Substitutions in a minibinder against a bacterial nucleotidyl transferase domain protein

The target is a bacterial polymerase nucleotidyl transferase domain-containing protein.

Target sequence: MKDIGQAPISQKEREGISRAVRALKRHFPIEKVILFGSKARGNYDIDSDIDVLLITSRLLHWKEEKAVVEMLFDIGMEYDLIFSPLFATRDEWEGGIFTKFPIYREIIKEGAFIA

Starting binder sequence: MRYLRYIRAYLVAARYLVSVGDDEGIERLLDALYSGMSAERAFEMMAARLEEKARTGPAAREALEDVERIVYGR

Predicted structure:
Amino acid sequence: MKDIGQAPISQKEREGISRAVRALKRHFPIEKVILFGSKARGNYDIDSDIDVLLITSRLLHWKEEKAVVEMLFDIGMEYDLIFSPLFATRDEWEGGIFTKFPIYREIIKEGAFIA
Amino acid sequence: MRYLRYIRAYLVAARYLVSVGDDEGIERLLDALYSGMSAERAFEMMAARLEEKARTGPAAREALEDVERIVYGR
Repeated sequence: MKDIGQAPISQKEREGISRAVRALKRHFPIEKVILFGSKARGNYDIDSDIDVLLITSRLLHWKEEKAVVEMLFDIGMEYDLIFSPLFATRDEWEGGIFTKFPIYREIIKEGAFIA
Repeated sequence: MRYLRYIRAYLVAARYLVSVGDDEGIERLLDALYSGMSAERAFEMMAARLEEKARTGPAAREALEDVERIVYGR
């Protein structure tokens, strides 16, 4: 998995992602954030979503996930970006059920570690 | 985006199925994910299994509500 500094994204995207990660970690139990999808691969158009995996230290209540989505929407409006979050707990990511999903392989192969 | 909502819903369903030891349900979920089946059809099959289980337990009902919230924006 590559580092965010190697991801083929614009400076505006990098700044928006940095702002989002700082805000999310301040308010929610997020341990790691991984960029994946077309933005991580570099085969995207300008309107492609910023797909982010949020790895949490505990399961989030649905109201907490909603709050994350709303915060990402607000920051996205400021930077003219669209964030699309996917949530997994640390246990699911580190040897749990999520490792059996096809998208796990994609993220490992093509993802970029942000924080 | 729309397919990520289905993936989020699948993870919620998988969590529930693991918690109750429904190995057949997990196998069917994974088979659907690898089969090339449309995300919408796979979601419908998963939701139907959760509905069946919701008749006998509040945990299944909560999982069903969560997946519907994710997919339909309720």

Every structure and outcome here is a computed prediction, not an assay result.

The starting binder is the initial baseline. The first variant, p.Leu30Tyr, replaces a leucine in the binder's helix 2 that rests against target Lys100 and Phe101. Swapping in tyrosine is predicted to leave a much weaker binder. The variant has no reliably placed complex, so its contacts are unknown, but a long, rigid ring may not fit the space that leucine fills.

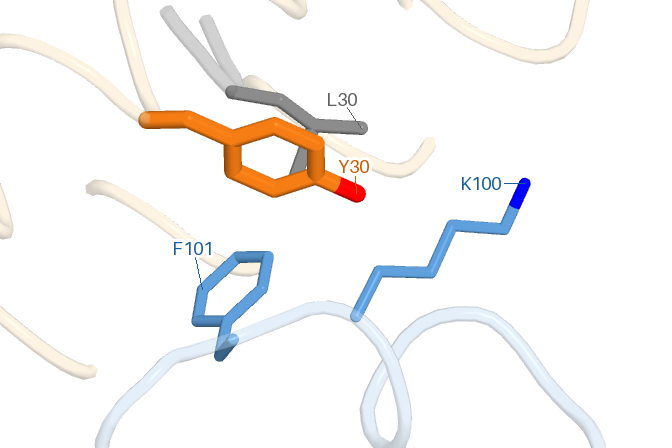
The p.Leu30Tyr site, with the old side chain in gray, the new one in orange, and target Lys100 and Phe101 in blue. Only one of the repeated predictions is pictured each time, with dashes for its possible hydrogen bonds; only those that persist from model to model count as bonds in the text.

Further along helix 2, p.Tyr34Met replaces a tyrosine that hydrogen-bonds to the backbone of target Lys100 and lies against target Pro102. With methionine, the binder likely ranks far below the baseline. Its binding mode becomes uncertain, plausibly because methionine offers neither a side-chain hydrogen-bond donor nor a flat ring to cover the proline.

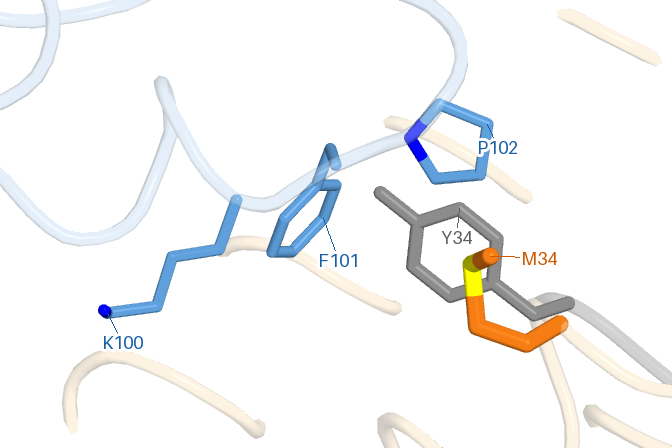
The p.Tyr34Met variant overlaid on the baseline pose, with target Lys100, Phe101 and Pro102.

The variant p.Tyr34His changes the same tyrosine beside target Lys100 and Pro102. In silico, it should leave affinity about the same. Histidine keeps both the backbone hydrogen bond and the proline contact, suggesting that a smaller ring with a donor can do the same job. The baseline retains tyrosine.

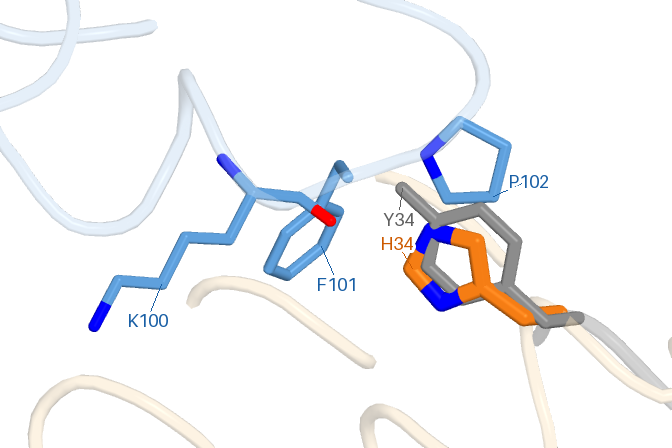
The p.Tyr34His site, with target Lys100, Phe101 and Pro102.

In p.Arg8Glu + p.Tyr34Glu, that tyrosine changes together with a helix 1 arginine, which forms a salt bridge with target Glu65 and contacts target Leu86 and Phe87. Per the model, the pair probably lowers affinity. Binder Glu8 sits near the like charge of target Glu65, and binder Glu34 only grazes target Lys100. Packing also shifts elsewhere, with binder Leu11 leaving target Ala88 and binder Ile7 reaching target Phe101, among other changes. Charge repulsion and the lost hydrogen bond could both contribute.

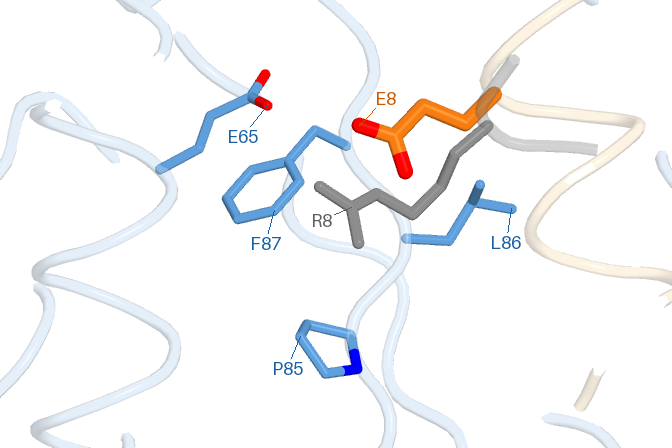
The p.Arg8Glu site, with target Glu65, Pro85, Leu86 and Phe87.

The substitution p.Arg8Ile removes only the arginine that meets target Glu65, Leu86 and Phe87. Its predicted effect on binding is strongly detrimental, and no dependable complex emerges. A short, beta-branched hydrocarbon may be a poor match for a site where the target presents polar groups.

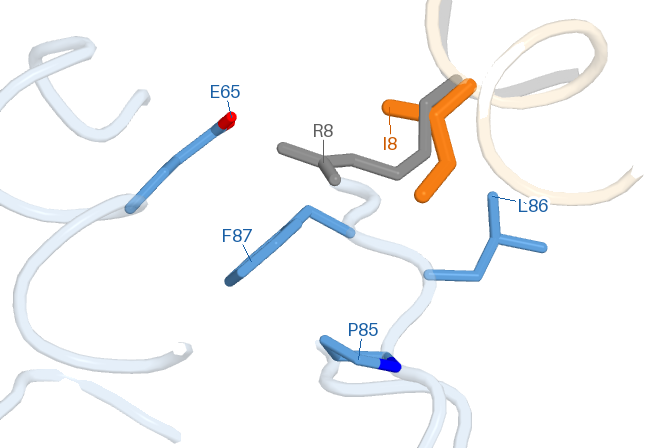
The p.Arg8Ile variant overlaid on the baseline pose, with target Glu65, Pro85, Leu86 and Phe87.

Also in helix 1, p.Ala14Glu replaces an alanine that sits against target Ile97 and Phe101. Swapping in glutamate is expected to weaken binding greatly. The binder can no longer be positioned with confidence. The likely difficulty is fitting a larger, charged group against hydrophobic side chains, where it would shed water without gaining a partner.

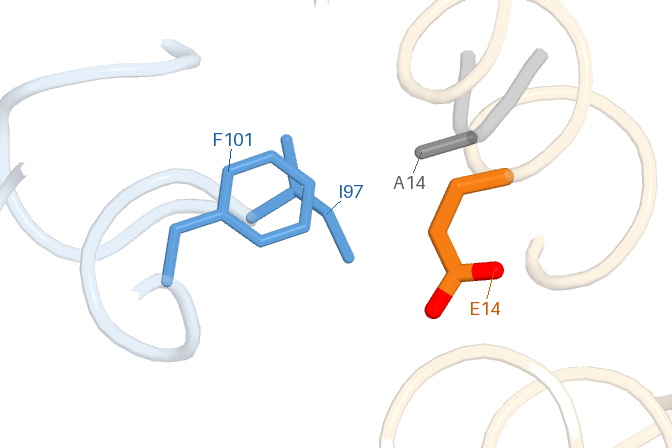
The p.Ala14Glu site, with target Ile97 and Phe101.

The neighboring substitution, p.Arg15Val, removes an arginine that lies along target Leu59 and Glu92 and forms a salt bridge with the latter. With valine, the binder likely ranks far below the baseline, and its placement is unresolved. Valine has neither the reach nor the positive charge of arginine, so it presumably cannot engage the glutamate.

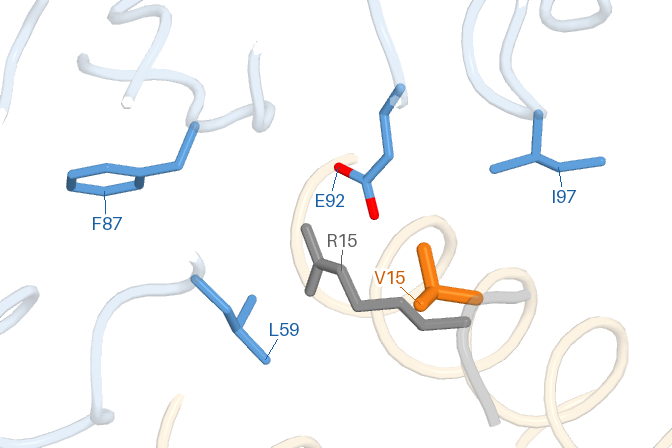
The p.Arg15Val variant overlaid on the baseline pose, with target Leu59, Phe87, Glu92 and Ile97.

The variant p.Arg15Asp + p.Leu30Ala changes both the arginine paired with target Glu92 and the leucine against target Lys100 and Phe101. In silico, it should lower affinity sharply. No trustworthy contacts can be read. Aspartate may repel the glutamate and alanine may leave a packing gap, but their effects cannot be separated.

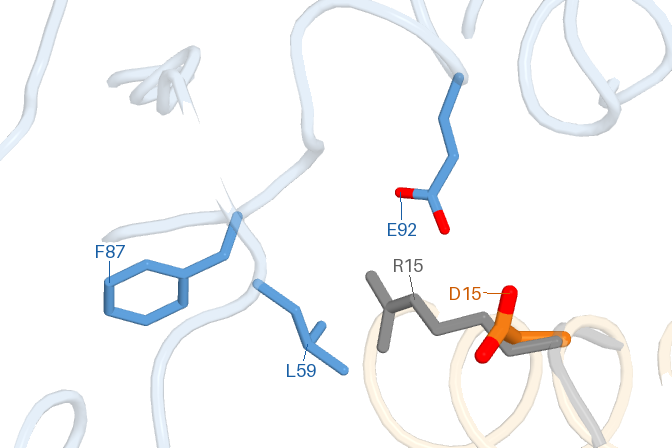
The p.Arg15Asp site overlaid on the baseline pose, with target Leu59, Phe87 and Glu92.

In p.Ile7Ser + p.Leu30Gly, the same leucine changes along with a helix 1 isoleucine that touches target Leu86. Per the model, affinity probably falls steeply, and the bound arrangement is uncertain. Both substitutions remove hydrophobic surface, and glycine also tends to destabilize helices, so either or both could be responsible.

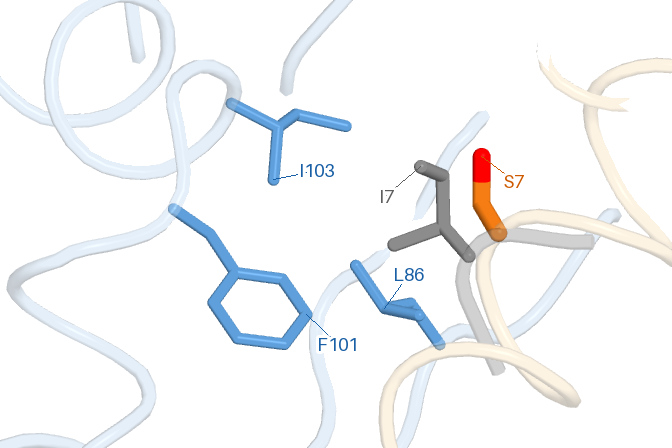
The p.Ile7Ser site overlaid on the baseline pose, with target Leu86, Phe101 and Ile103.

The substitution p.Arg15Phe returns to the arginine beside target Leu59 and Glu92. Its computed effect on binding is strongly detrimental, with no well-defined complex. Since a large hydrophobic residue fares poorly here just as a small one does, the salt bridge is probably what this position needs.

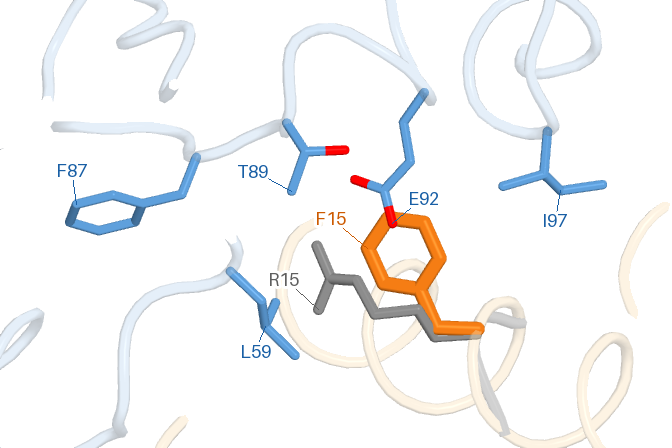
The p.Arg15Phe variant overlaid on the baseline pose, with target Leu59, Phe87, Thr89, Glu92 and Ile97.

In helix 4, p.Arg69Lys replaces an arginine that lies against target Trp62. Swapping in lysine is predicted to give a weaker binder. The lysine makes no consistent target contact. Binder Met1 also loses target Asp49, while binder Leu4 trades target Asp51 for Leu86. Charge is conserved, so the difference may lie in arginine's flat guanidinium group, which suits an indole ring.

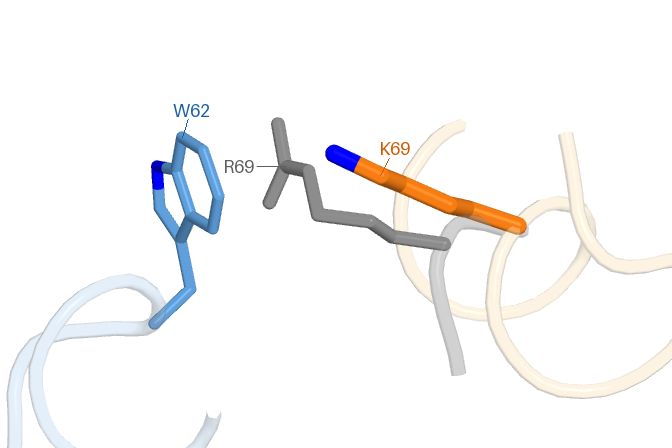
The p.Arg69Lys site, with target Trp62.

The variant p.Arg8Gln replaces the arginine that pairs with target Glu65 and contacts target Leu86 and Phe87. With glutamine, the binder likely ranks far above the baseline. The new side chain gives up the salt bridge, keeps the packing and hydrogen-bonds to the backbone of target Phe87, while binder Arg15 loses its packing against target Glu92. A neutral amide matched to the backbone may be worth more than the ion pair because it costs less to withdraw from water. This variant becomes the baseline.

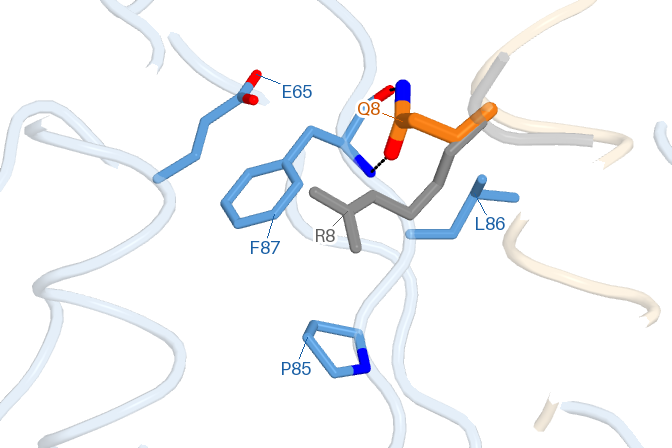
The p.Arg8Gln site, with target Glu65, Pro85, Leu86 and Phe87.

Further along helix 1, p.Val18Met replaces a valine in contact with target Ile97. In silico, it should not appreciably alter affinity. Methionine still touches that isoleucine, but binder Ala14 loses contact with target Ile97 and Phe101. The longer chain appears to redistribute packing without improving it, and valine is retained.

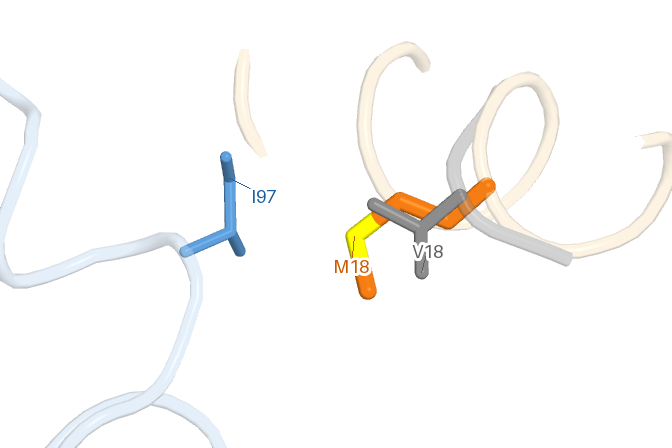
The p.Val18Met site, with target Ile97.

The variant p.Met1Ser + p.Tyr34His changes the binder's N-terminal methionine, which only brushes target Asp49, Asp51 and Ser84, and the tyrosine at target Lys100 and Pro102. Per the model, the pair probably boosts affinity. The backbone of binder Ser1 hydrogen-bonds to target Ser84, and histidine preserves the tyrosine's contacts. Histidine alone is neutral in the starting design, which points toward serine as the source of the gain, although serine is not tested alone. Both substitutions enter the baseline.

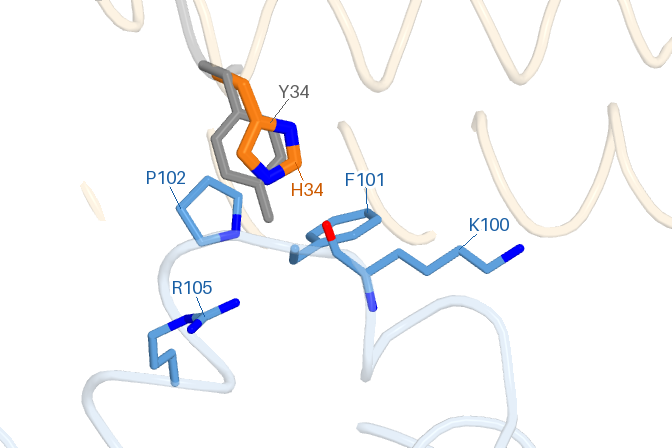
The p.Tyr34His site, with target Lys100, Phe101, Pro102 and Arg105.

The reversion p.Gln8Arg replaces the glutamine that contacts target Leu86 and Phe87 and bonds to the latter's backbone. Its predicted effect on binding is detrimental. The salt bridge to target Glu65 returns at the expense of that hydrogen bond. Elsewhere, binder Ser1 gains a backbone hydrogen bond to target Asp49, binder Arg15 regains packing against target Glu92, and binder Val18 loses target Ile97. Glutamine thus outranks arginine in both backgrounds, consistent with the value of its backbone bond, and it stays.

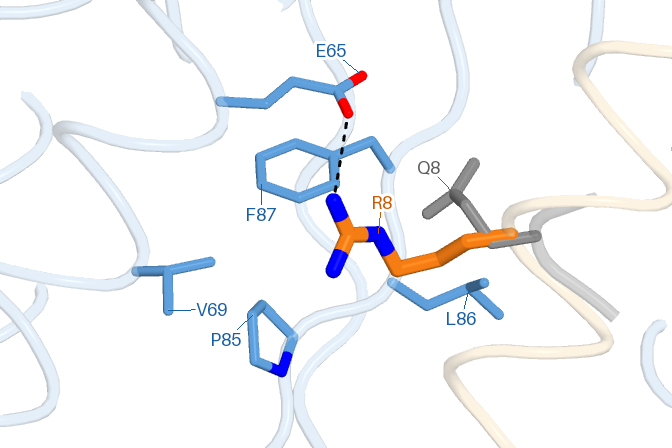
The p.Gln8Arg site, with target Glu65, Val69, Pro85, Leu86 and Phe87.

The substitution p.Leu30Lys replaces the leucine that, in this baseline, contacts target Ile97, Lys100 and Phe101. Swapping in lysine is expected to leave a much weaker binder. Of these contacts only target Lys100 remains, and binder Val18 also loses target Ile97. A charged tip probably suits neither the hydrophobic patch nor the nearby target lysine. Together with the tyrosine result, this suggests a need for a medium-sized nonpolar residue.

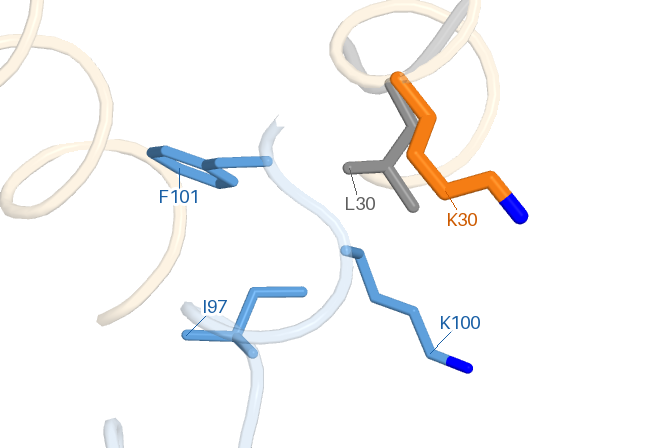
The p.Leu30Lys site, with target Ile97, Lys100 and Phe101.

In helix 1, p.Tyr10Leu replaces a tyrosine resting on target Phe101. With leucine, the binder likely ranks above the baseline. Leucine touches the same residue, so the contacts do not explain the gain; a better fit or leucine's greater helix propensity may contribute. The substitution is carried forward.

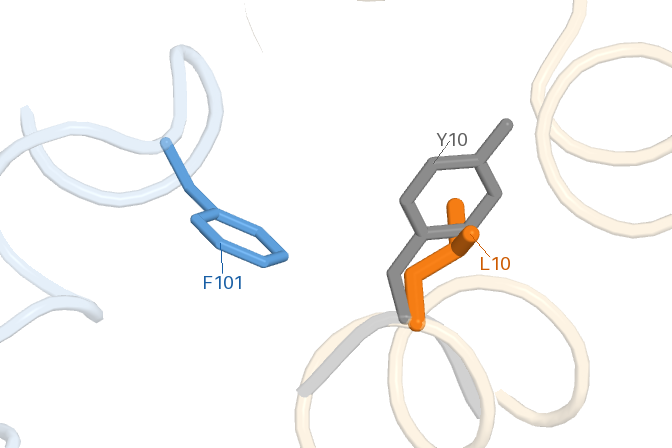
The p.Tyr10Leu site, with target Phe101.

In helix 2, p.Ile26Met replaces an isoleucine that scarcely reaches target Ile97. In silico, affinity should stay about the same. Methionine makes fuller contact with target Ile97, but binder Ala14 and Val18 lose that residue, and binder Leu30 loses target Phe101. The gain and losses may cancel, and the baseline is unchanged.

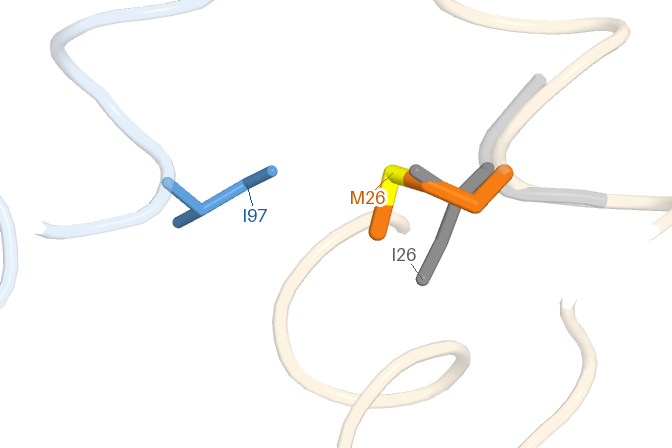
The p.Ile26Met site, with target Ile97.

The variant p.Leu10Trp + p.Leu33Met changes a helix 1 leucine on target Phe101 and a helix 2 leucine on target Phe101 and Pro102. Per the model, the pair probably lowers affinity. Both new residues keep the same partners, so the contacts leave the decline unexplained. Crowding around the phenylalanine is possible, but neither substitution is isolated.

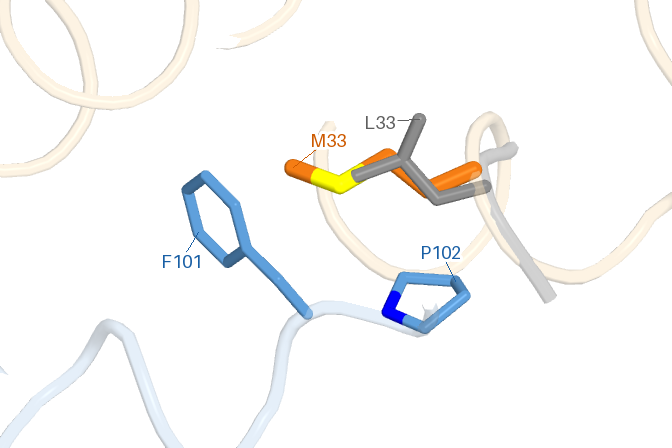
The p.Leu33Met site, with target Phe101 and Pro102.

The best design overall carries p.Met1Ser + p.Arg8Gln + p.Tyr10Leu + p.Tyr34His. It ranks far above the starting design in predicted binding, and its interface is modelled with confidence.

Final binder sequence: SRYLRYIQALLVAARYLVSVGDDEGIERLLDALHSGMSAERAFEMMAARLEEKARTGPAAREALEDVERIVYGR

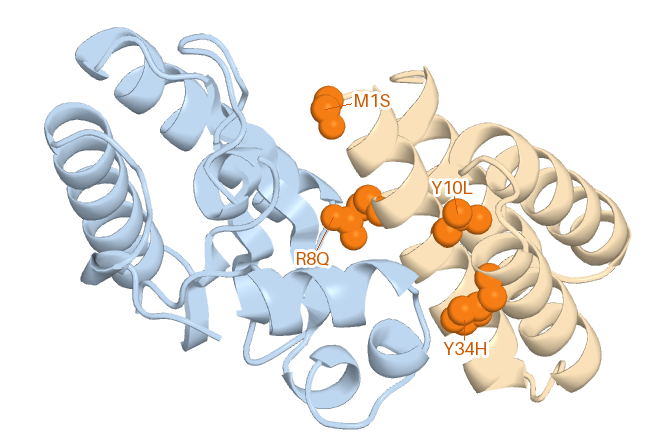
The final complex, with the target in pale blue, the binder in pale orange and the side chains that differ from the start as orange spheres.

The predictions favor a binder that covers the target's hydrophobic patch at Ile97, Phe98, Phe101 and Pro102 with compact nonpolar side chains. Binder Leu10, Leu11, Ala14 and Val18 supply these from helix 1, and Leu30 and Leu33 from helix 2. Leucine is preferred at positions 10 and 30, and alanine over glutamate at 14, while lengthening position 18 or 26 to methionine brings no predicted benefit. Binder Leu4 and Ile7 extend the packing toward the target's strands, although Leu4 and Leu11 are never varied and Ile7 and Leu33 change only in pairs.

Around this patch, the predictions favor specific polar partners. Binder position 8 does best with glutamine bonded to the backbone of target Phe87, position 15 with arginine paired to target Glu92, and position 69 with arginine against target Trp62. Position 34 accepts tyrosine or histidine, rings that can cover target Pro102 and bond to the backbone of target Lys100. Serine at position 1 probably helps near target Ser84.

The changes predicted to be worth avoiding are charged residues at binder positions 14 and 30, a bulky ring at 30, hydrophobic replacements at 8, 15 and 34, and lysine at 69. An available salt bridge is not always the best choice: the predictions favor keeping the one to target Glu92 but trading the one to target Glu65 for a hydrogen bond to the target's backbone.